A nanobody against a Nitrospira cupredoxin-like protein

A valine on a loop, offering a hydrophobic knob beside strands rich in threonine, was the most distinctive residue of this site. The target was an EfeO-type cupredoxin-like domain-containing protein from Nitrospira.

Target sequence: MGACRLIGAVGLMIALQVAGTQAADVAQPVPPFVVPMAADGVQRATIILDSYSYTPNHVIVEAGKPVELTLTSVTTITPHNFIIKELSVEQDVSAGKTITIKFTPTQTGTFPIYCDKRLWPLPSHRNKGMEGKFEVK

Starting nanobody: EVQLVESGGGQVETGGSLRLSCQASGSTSSIVVMAWFRQRPGKEREFVATILVETGTATYGSSVKGRFTISRDNAKSTVYLQMNSLKPEDTAVYYCYAGETDGQSWGQGTQVTVSS

Folding the sequences together gives this model.
């Protein structure tokens, strides 16, 4: 619409490609996931563990209310874990397992999530990118 | 043990819609979460959407949020993926996944092809 004034004397498409294409060529950061509060007052979300990643990898919850995270590892062989050290959350998630953890964070802040698994001499899973942020507001 | 069968894939033009279905059978009471993944040509598989069986709570990948909707029926043994505003980059094999109390199951996949 506004972008459609790209209108040439002869072929109008021109566009401006705007774009040169545009912003679409730039990798976009993954937006944070704000965990919805269920009718029973519990904040529930699923986190997928796969290929040295958490998805979502930035999770936002409200302090003082129960949280239930379902951790699903979709790998075939590689074990992972889910650690938020400042909140005393440490959960192993074996390959192919789904585990639900429950806790009530009271301390506000943004805390690292990471996987500390390592097979020497390979890099740790955290060094391969398996980390995220758990934000308590 | 759970078996998953996907259906509803096919060929559609850009801007079109498709609805995928995944029917679970076997010991379906063990299912905690159901999900859709996809594998685009030459790419690693990627997360599309999940739904928690107990609560119906859904989570979406950023590339499909707002365009795709995951849902399940009252019997809770079939999960759907409604795919709207399809783009050529949505072309992939779509896999159904079930996370179970003591294991996991993958479907065999259904092809979705979005043409221009």

The structures and binding outcomes here are all predictions, with no affinity measurements behind them. Numbering is sequential along each chain, not by an antibody scheme.

At the start, that valine, target V74, lay against the binder's framework F37 and its CDR3 residues Y97 and Q104. Binder R45 hydrogen-bonded to the valine's backbone and formed a salt bridge with target D50, while binder F37 and F47 covered target I48. CDR1 and CDR2 rested mostly on the strands.

The first design combined V33N, E100R, T101S and Q104K. V33 had rested on target T72, E100 had grazed target T98, and T101 had no lasting partner. Q104 had lain against target V74 and G96 and hydrogen-bonded to the T75 backbone. Together the replacements appeared to improve predicted binding, and this became the working design. N33 now hydrogen-bonded to T72, a plausible gain from pairing an amide with a threonine. R100 and S101 added no contacts, K104 kept only G96, and binder T50 lost touch with target I48, so the net improvement may have hidden some costs.

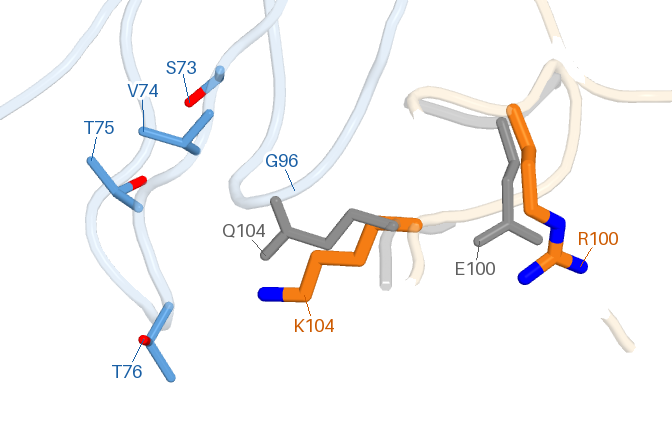
Q104K and E100R with target S73, V74, T75, T76 and G96, showing old side chains in gray, new ones in orange and target residues in blue. Dashes in these pictures mark polar contacts in a single prediction; the text follows the consensus of the predictions, so the two can differ.

The next design carried T55N, T57D, Y97F and G103K. Binder T55 had leaned on target R44, with T57 just reaching it; Y97 had covered target T72 and V74, and G103 had brushed target G96. Checked in silico, the set looked like a severe downgrade and was dropped. The nanobody could no longer be placed reliably, leaving no contacts to show which replacement was responsible.

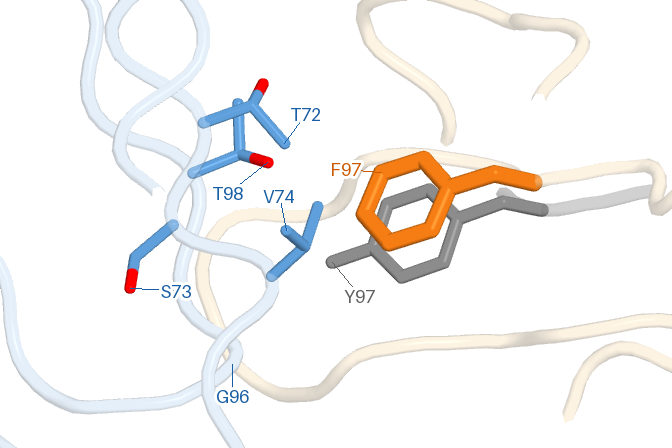
Y97F with target T72, S73, V74, G96 and T98.

V32I was tried alone, at a CDR1 position where valine had sat against target T98. It was expected to raise affinity and joined the working design. Isoleucine kept the T98 contact, and framework W106 now reached target V74. The extra carbon probably filled the space better while preserving the branched shape, and may have adjusted how the nanobody sat.

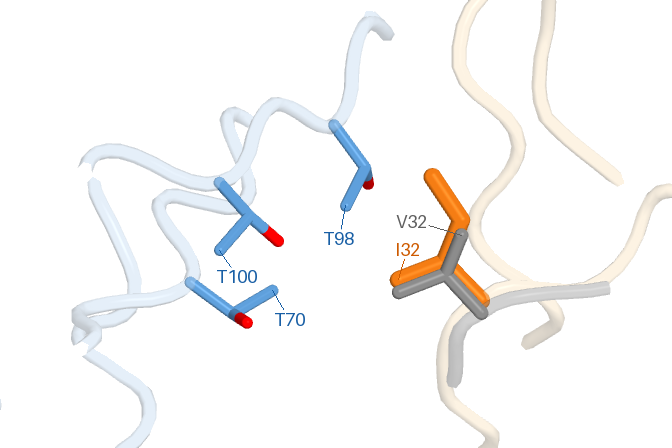
V32I with target T70, T98 and T100.

Then came T59K, G99Y, R100K and D102G. In the working design, T59 of CDR2 touched target F33 and P56 and hydrogen-bonded to the T46 backbone. In CDR3, G99 skimmed target T98, R100 bonded to it backbone to backbone, and the backbone of D102 bonded to target K97. For this combination, the model expected binding to fall steeply, and it was discarded. No dependable arrangement emerged. Losing the threonine hydroxyl or crowding a tyrosine into a glycine's place could each have contributed.

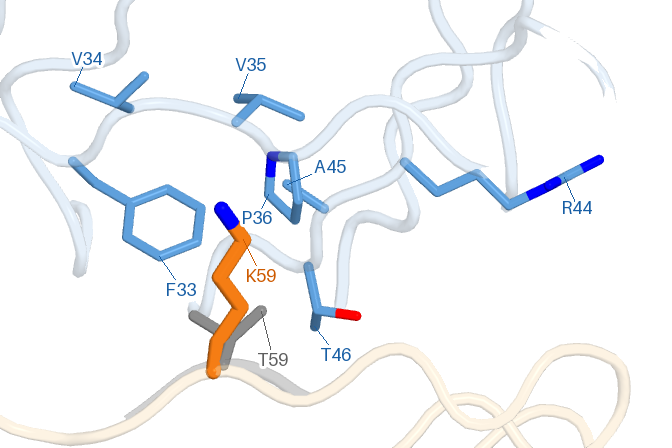
T59K laid onto the earlier design's pose, with target F33, P36, R44, A45 and T46.

Another design grouped L52S, T59V, D102A and G103S. L52 had lain across target R44 and T70, and T59 had engaged target F33, P56 and T46. D102 had made its backbone bond to target K97, with G103 lightly touching G96 and K97. Basically, these pushed predicted binding far downward, and none was kept. The complex was too uncertain to read. Valine has threonine's shape without its hydroxyl, which again cast suspicion on position 59, though the other replacements could equally have been responsible.

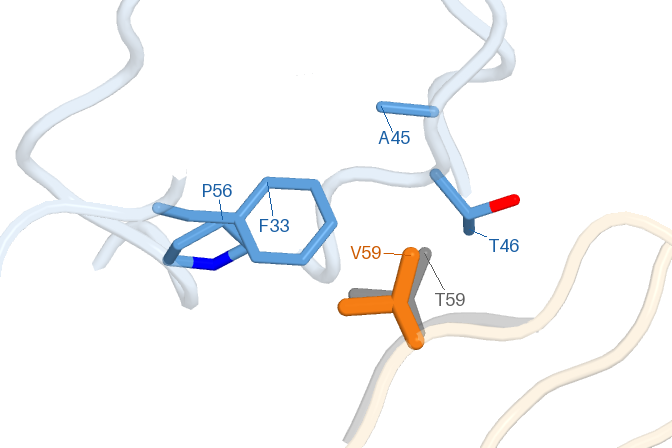
T59V laid onto the earlier design's pose, with target F33, A45, T46 and P56.

D102L changed only the CDR3 aspartate whose backbone bonded to target K97. It appeared to impair modelled binding, so aspartate stayed. Leucine preserved the backbone bond, but binder R45 lost both its salt bridge to target D50 and its bond to the V74 backbone. An acid may suit the neighbourhood of a lysine better than a hydrocarbon does, although the local contacts did not explain the losses at R45.

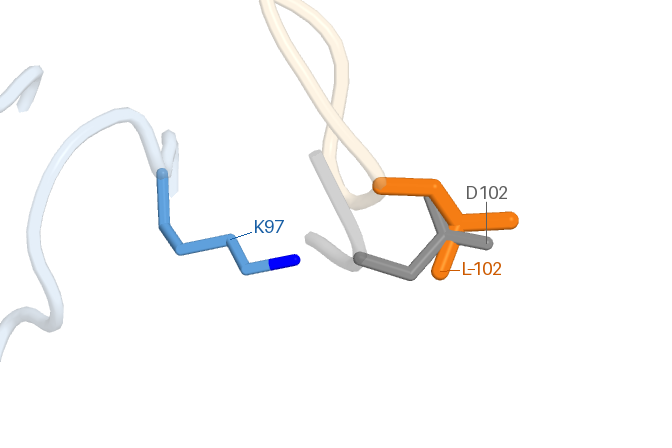
D102L with target K97.

I32P and T59A came as a pair. I32 had rested on target T98, and T59 had lain against target F33 and P56 while bonding to T46. The pair was expected to lower affinity greatly and was set aside. There was no credible binding geometry to inspect. Proline might have distorted CDR1, and alanine could not supply threonine's side-chain hydrogen bond, but these effects could not be separated.

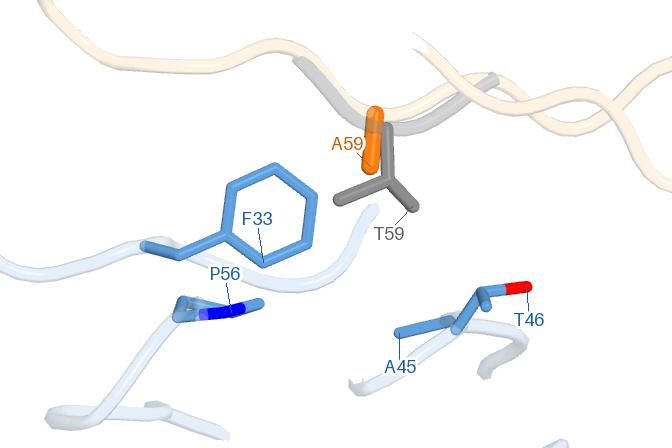
T59A laid onto the earlier design's pose, with target F33, A45, T46 and P56.

T50S and L52I were both in CDR2, where T50 had touched target T46 and L52 had spanned target R44 and T70. For these, the model expected binding to rise, and both entered the working design. S50 still met T46, whereas I52 only grazed R44, T46 and T70. The contacts therefore did not account for the gain; perhaps the reshaped side chains let CDR2 settle more comfortably against the strands.

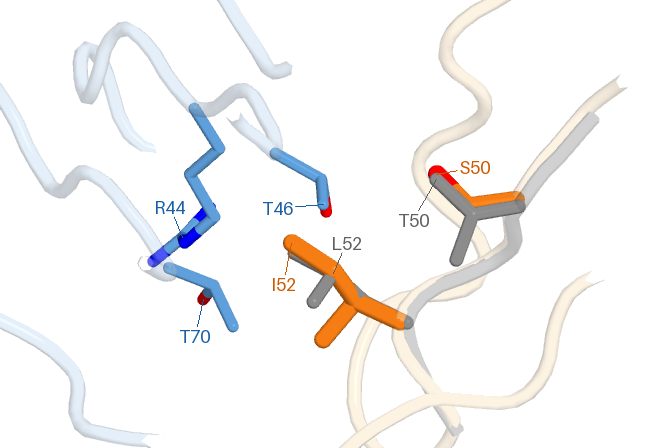
L52I and T50S with target R44, T46 and T70.

G103H put a side chain on the CDR3 glycine that had brushed target G96 and K97. In essence, it pushed computed binding downward, and glycine was retained. Histidine made only glancing contact with G96 and none with K97. It presumably cost the loop some of glycine's backbone freedom without finding a partner in return.

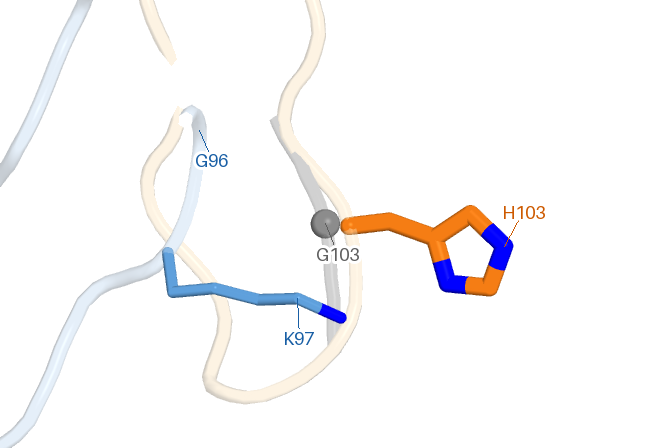
G103H with target G96 and K97.

Y97F returned, now with R100N. Y97 had covered target T72 and V74 and by this stage also hydrogen-bonded to the S73 backbone, while R100 had paired with target T98 through their backbones. The replacements appeared to weaken predicted binding and were not adopted. Phenylalanine kept the packing but, lacking a hydroxyl, lost the S73 bond. N100 merely skimmed T98, suggesting that a side chain can influence a bond made by its backbone. Either loss could have outweighed a new contact between binder K104 and target V74.

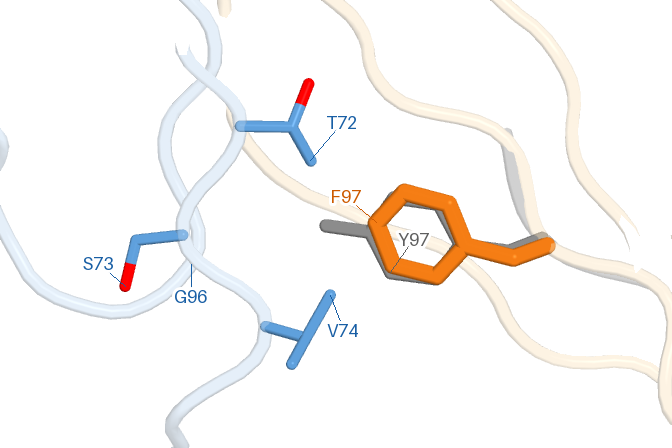
Y97F with target T72, S73, V74 and G96.

Back in CDR2, I52M was paired with T57I. I52 had lightly touched target R44, T46 and T70, and T57 had been leaning on R44. On computational inspection this looked like a major downgrade, and the working design stood. The model found no trustworthy placement. Longer or greasier side chains may have fitted poorly beside the arginine, but neither replacement was tested alone.

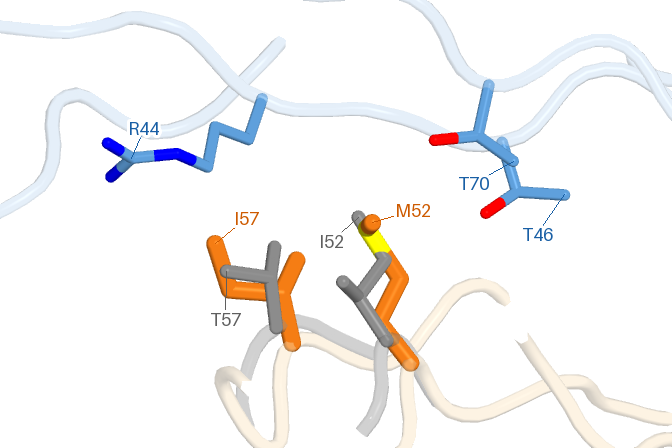
I52M and T57I with target R44, T46 and T70.

A58P came with K104Q, which restored the starting glutamine. A58 had only just reached target F33; K104 had rested on target G96 and by now bonded to the T75 backbone. The pair was expected to increase affinity, and both were carried forward. Q104 kept those contacts, added packing against target V74 and paired its backbone with that of G96. P58 had no persistent contact, though it may have stiffened CDR2 beside T59. Glutamine's closer fit was the more visible explanation, but the credit could not be divided.

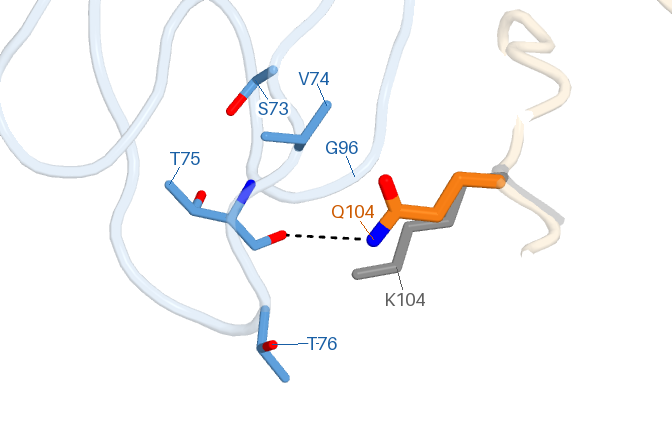
K104Q with target S73, V74, T75, T76 and G96.

Q104R then exchanged that glutamine, with its contacts to target V74, T75 and G96, for arginine. Here the model expected binding to hold about level, and glutamine remained. Arginine hydrogen-bonded to the backbones of V74 and T75 and still lay on G96, but gave up the V74 packing and the G96 backbone bond. The gains and losses seemingly cancelled.

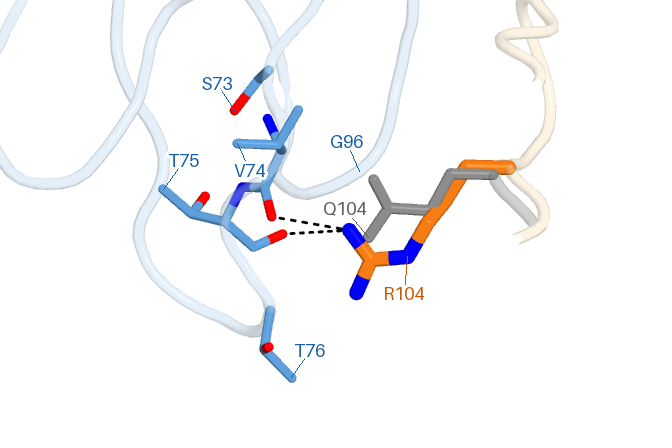
Q104R with target S73, V74, T75, T76 and G96.

T57A and G99D altered the CDR2 threonine lying on target R44 and the CDR3 glycine grazing target T98. Put simply, they drove predicted binding sharply downward and were rejected. No convincing complex formed in the calculation. Alanine may have given up the R44 contact, or aspartate may have forced bulk and charge against the target strand.

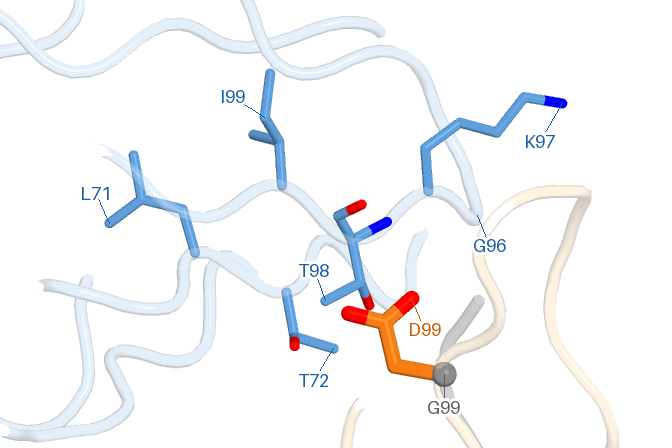
G99D laid onto the earlier design's pose, with target T72, G96, K97 and T98.

S50D was combined with G103Y. S50 had sat against target T46, and G103 had lightly met target G96 and K97. This design appeared to impair modelled binding severely and was not kept. The nanobody shifted, its new aspartate touching target L122 and forming a salt bridge with K128, while Y103 found no steady partner. Binder R45 lost its bonds to target D50 and V74, and binder F47 left target T55. Either replacement may have dislodged the original fit, for which a new salt bridge was apparently poor compensation.

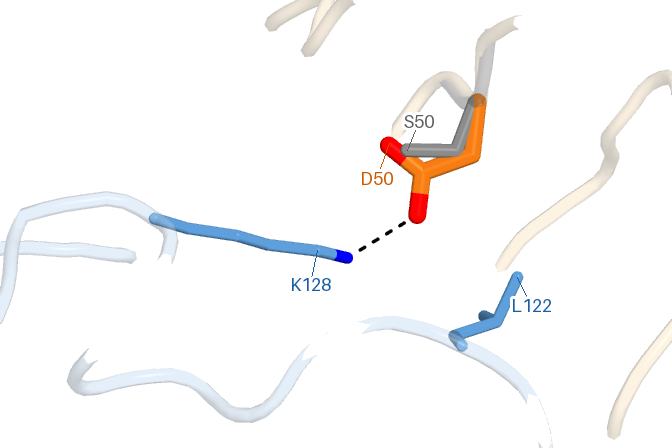
S50D with target L122 and K128, the old binder laid onto the new pose.

The best design overall was the one reached with A58P and K104Q. It differed from the start by V32I, V33N, T50S, L52I, A58P, E100R and T101S, and was predicted to bind far better, with a confidently modelled interface.

Final nanobody: EVQLVESGGGQVETGGSLRLSCQASGSTSSIINMAWFRQRPGKEREFVASIIVETGTPTYGSSVKGRFTISRDNAKSTVYLQMNSLKPEDTAVYYCYAGRSDGQSWGQGTQVTVSS

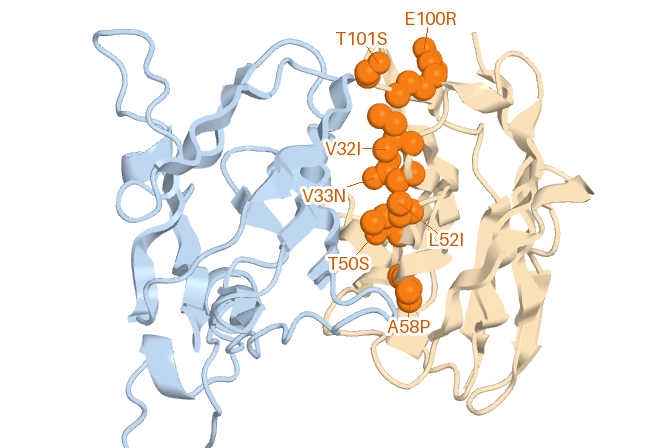
The whole final complex, with the target in pale blue, the binder in pale orange and side chains that differ from the start as orange spheres.

The predictions favored a binder that surrounded target V74 and I48 with aromatic rings, here F37, F47, Y97 and W106, and secured the edges with polar groups. Binder R45 and K43 formed salt bridges with target D50 and D25, respectively. Position 104 suited a long hydrogen-bond donor able to reach the target T75 backbone, with glutamine and arginine about equal. Along the strands, the preferred binder side chains were modest in size: isoleucine at 32 against target T98, the only gain isolated by a single replacement, asparagine at 33 bonding to target T72, and serine at 50 against target T46. Binder threonines at 55 and 57 met target R44, and the one at 59 met target F33 and the T46 backbone.

In CDR3, the predictions favored keeping tyrosine at 97, along with R100 and D102, whose backbones bonded to target T98 and K97. They argued directly against leucine at 102 and histidine at 103. Every design that replaced binder T57, T59, G99 or G103 fared worse, as did those with proline at 32 or aspartate at 50, although most of those warnings came from combined replacements and cannot be pinned on one residue.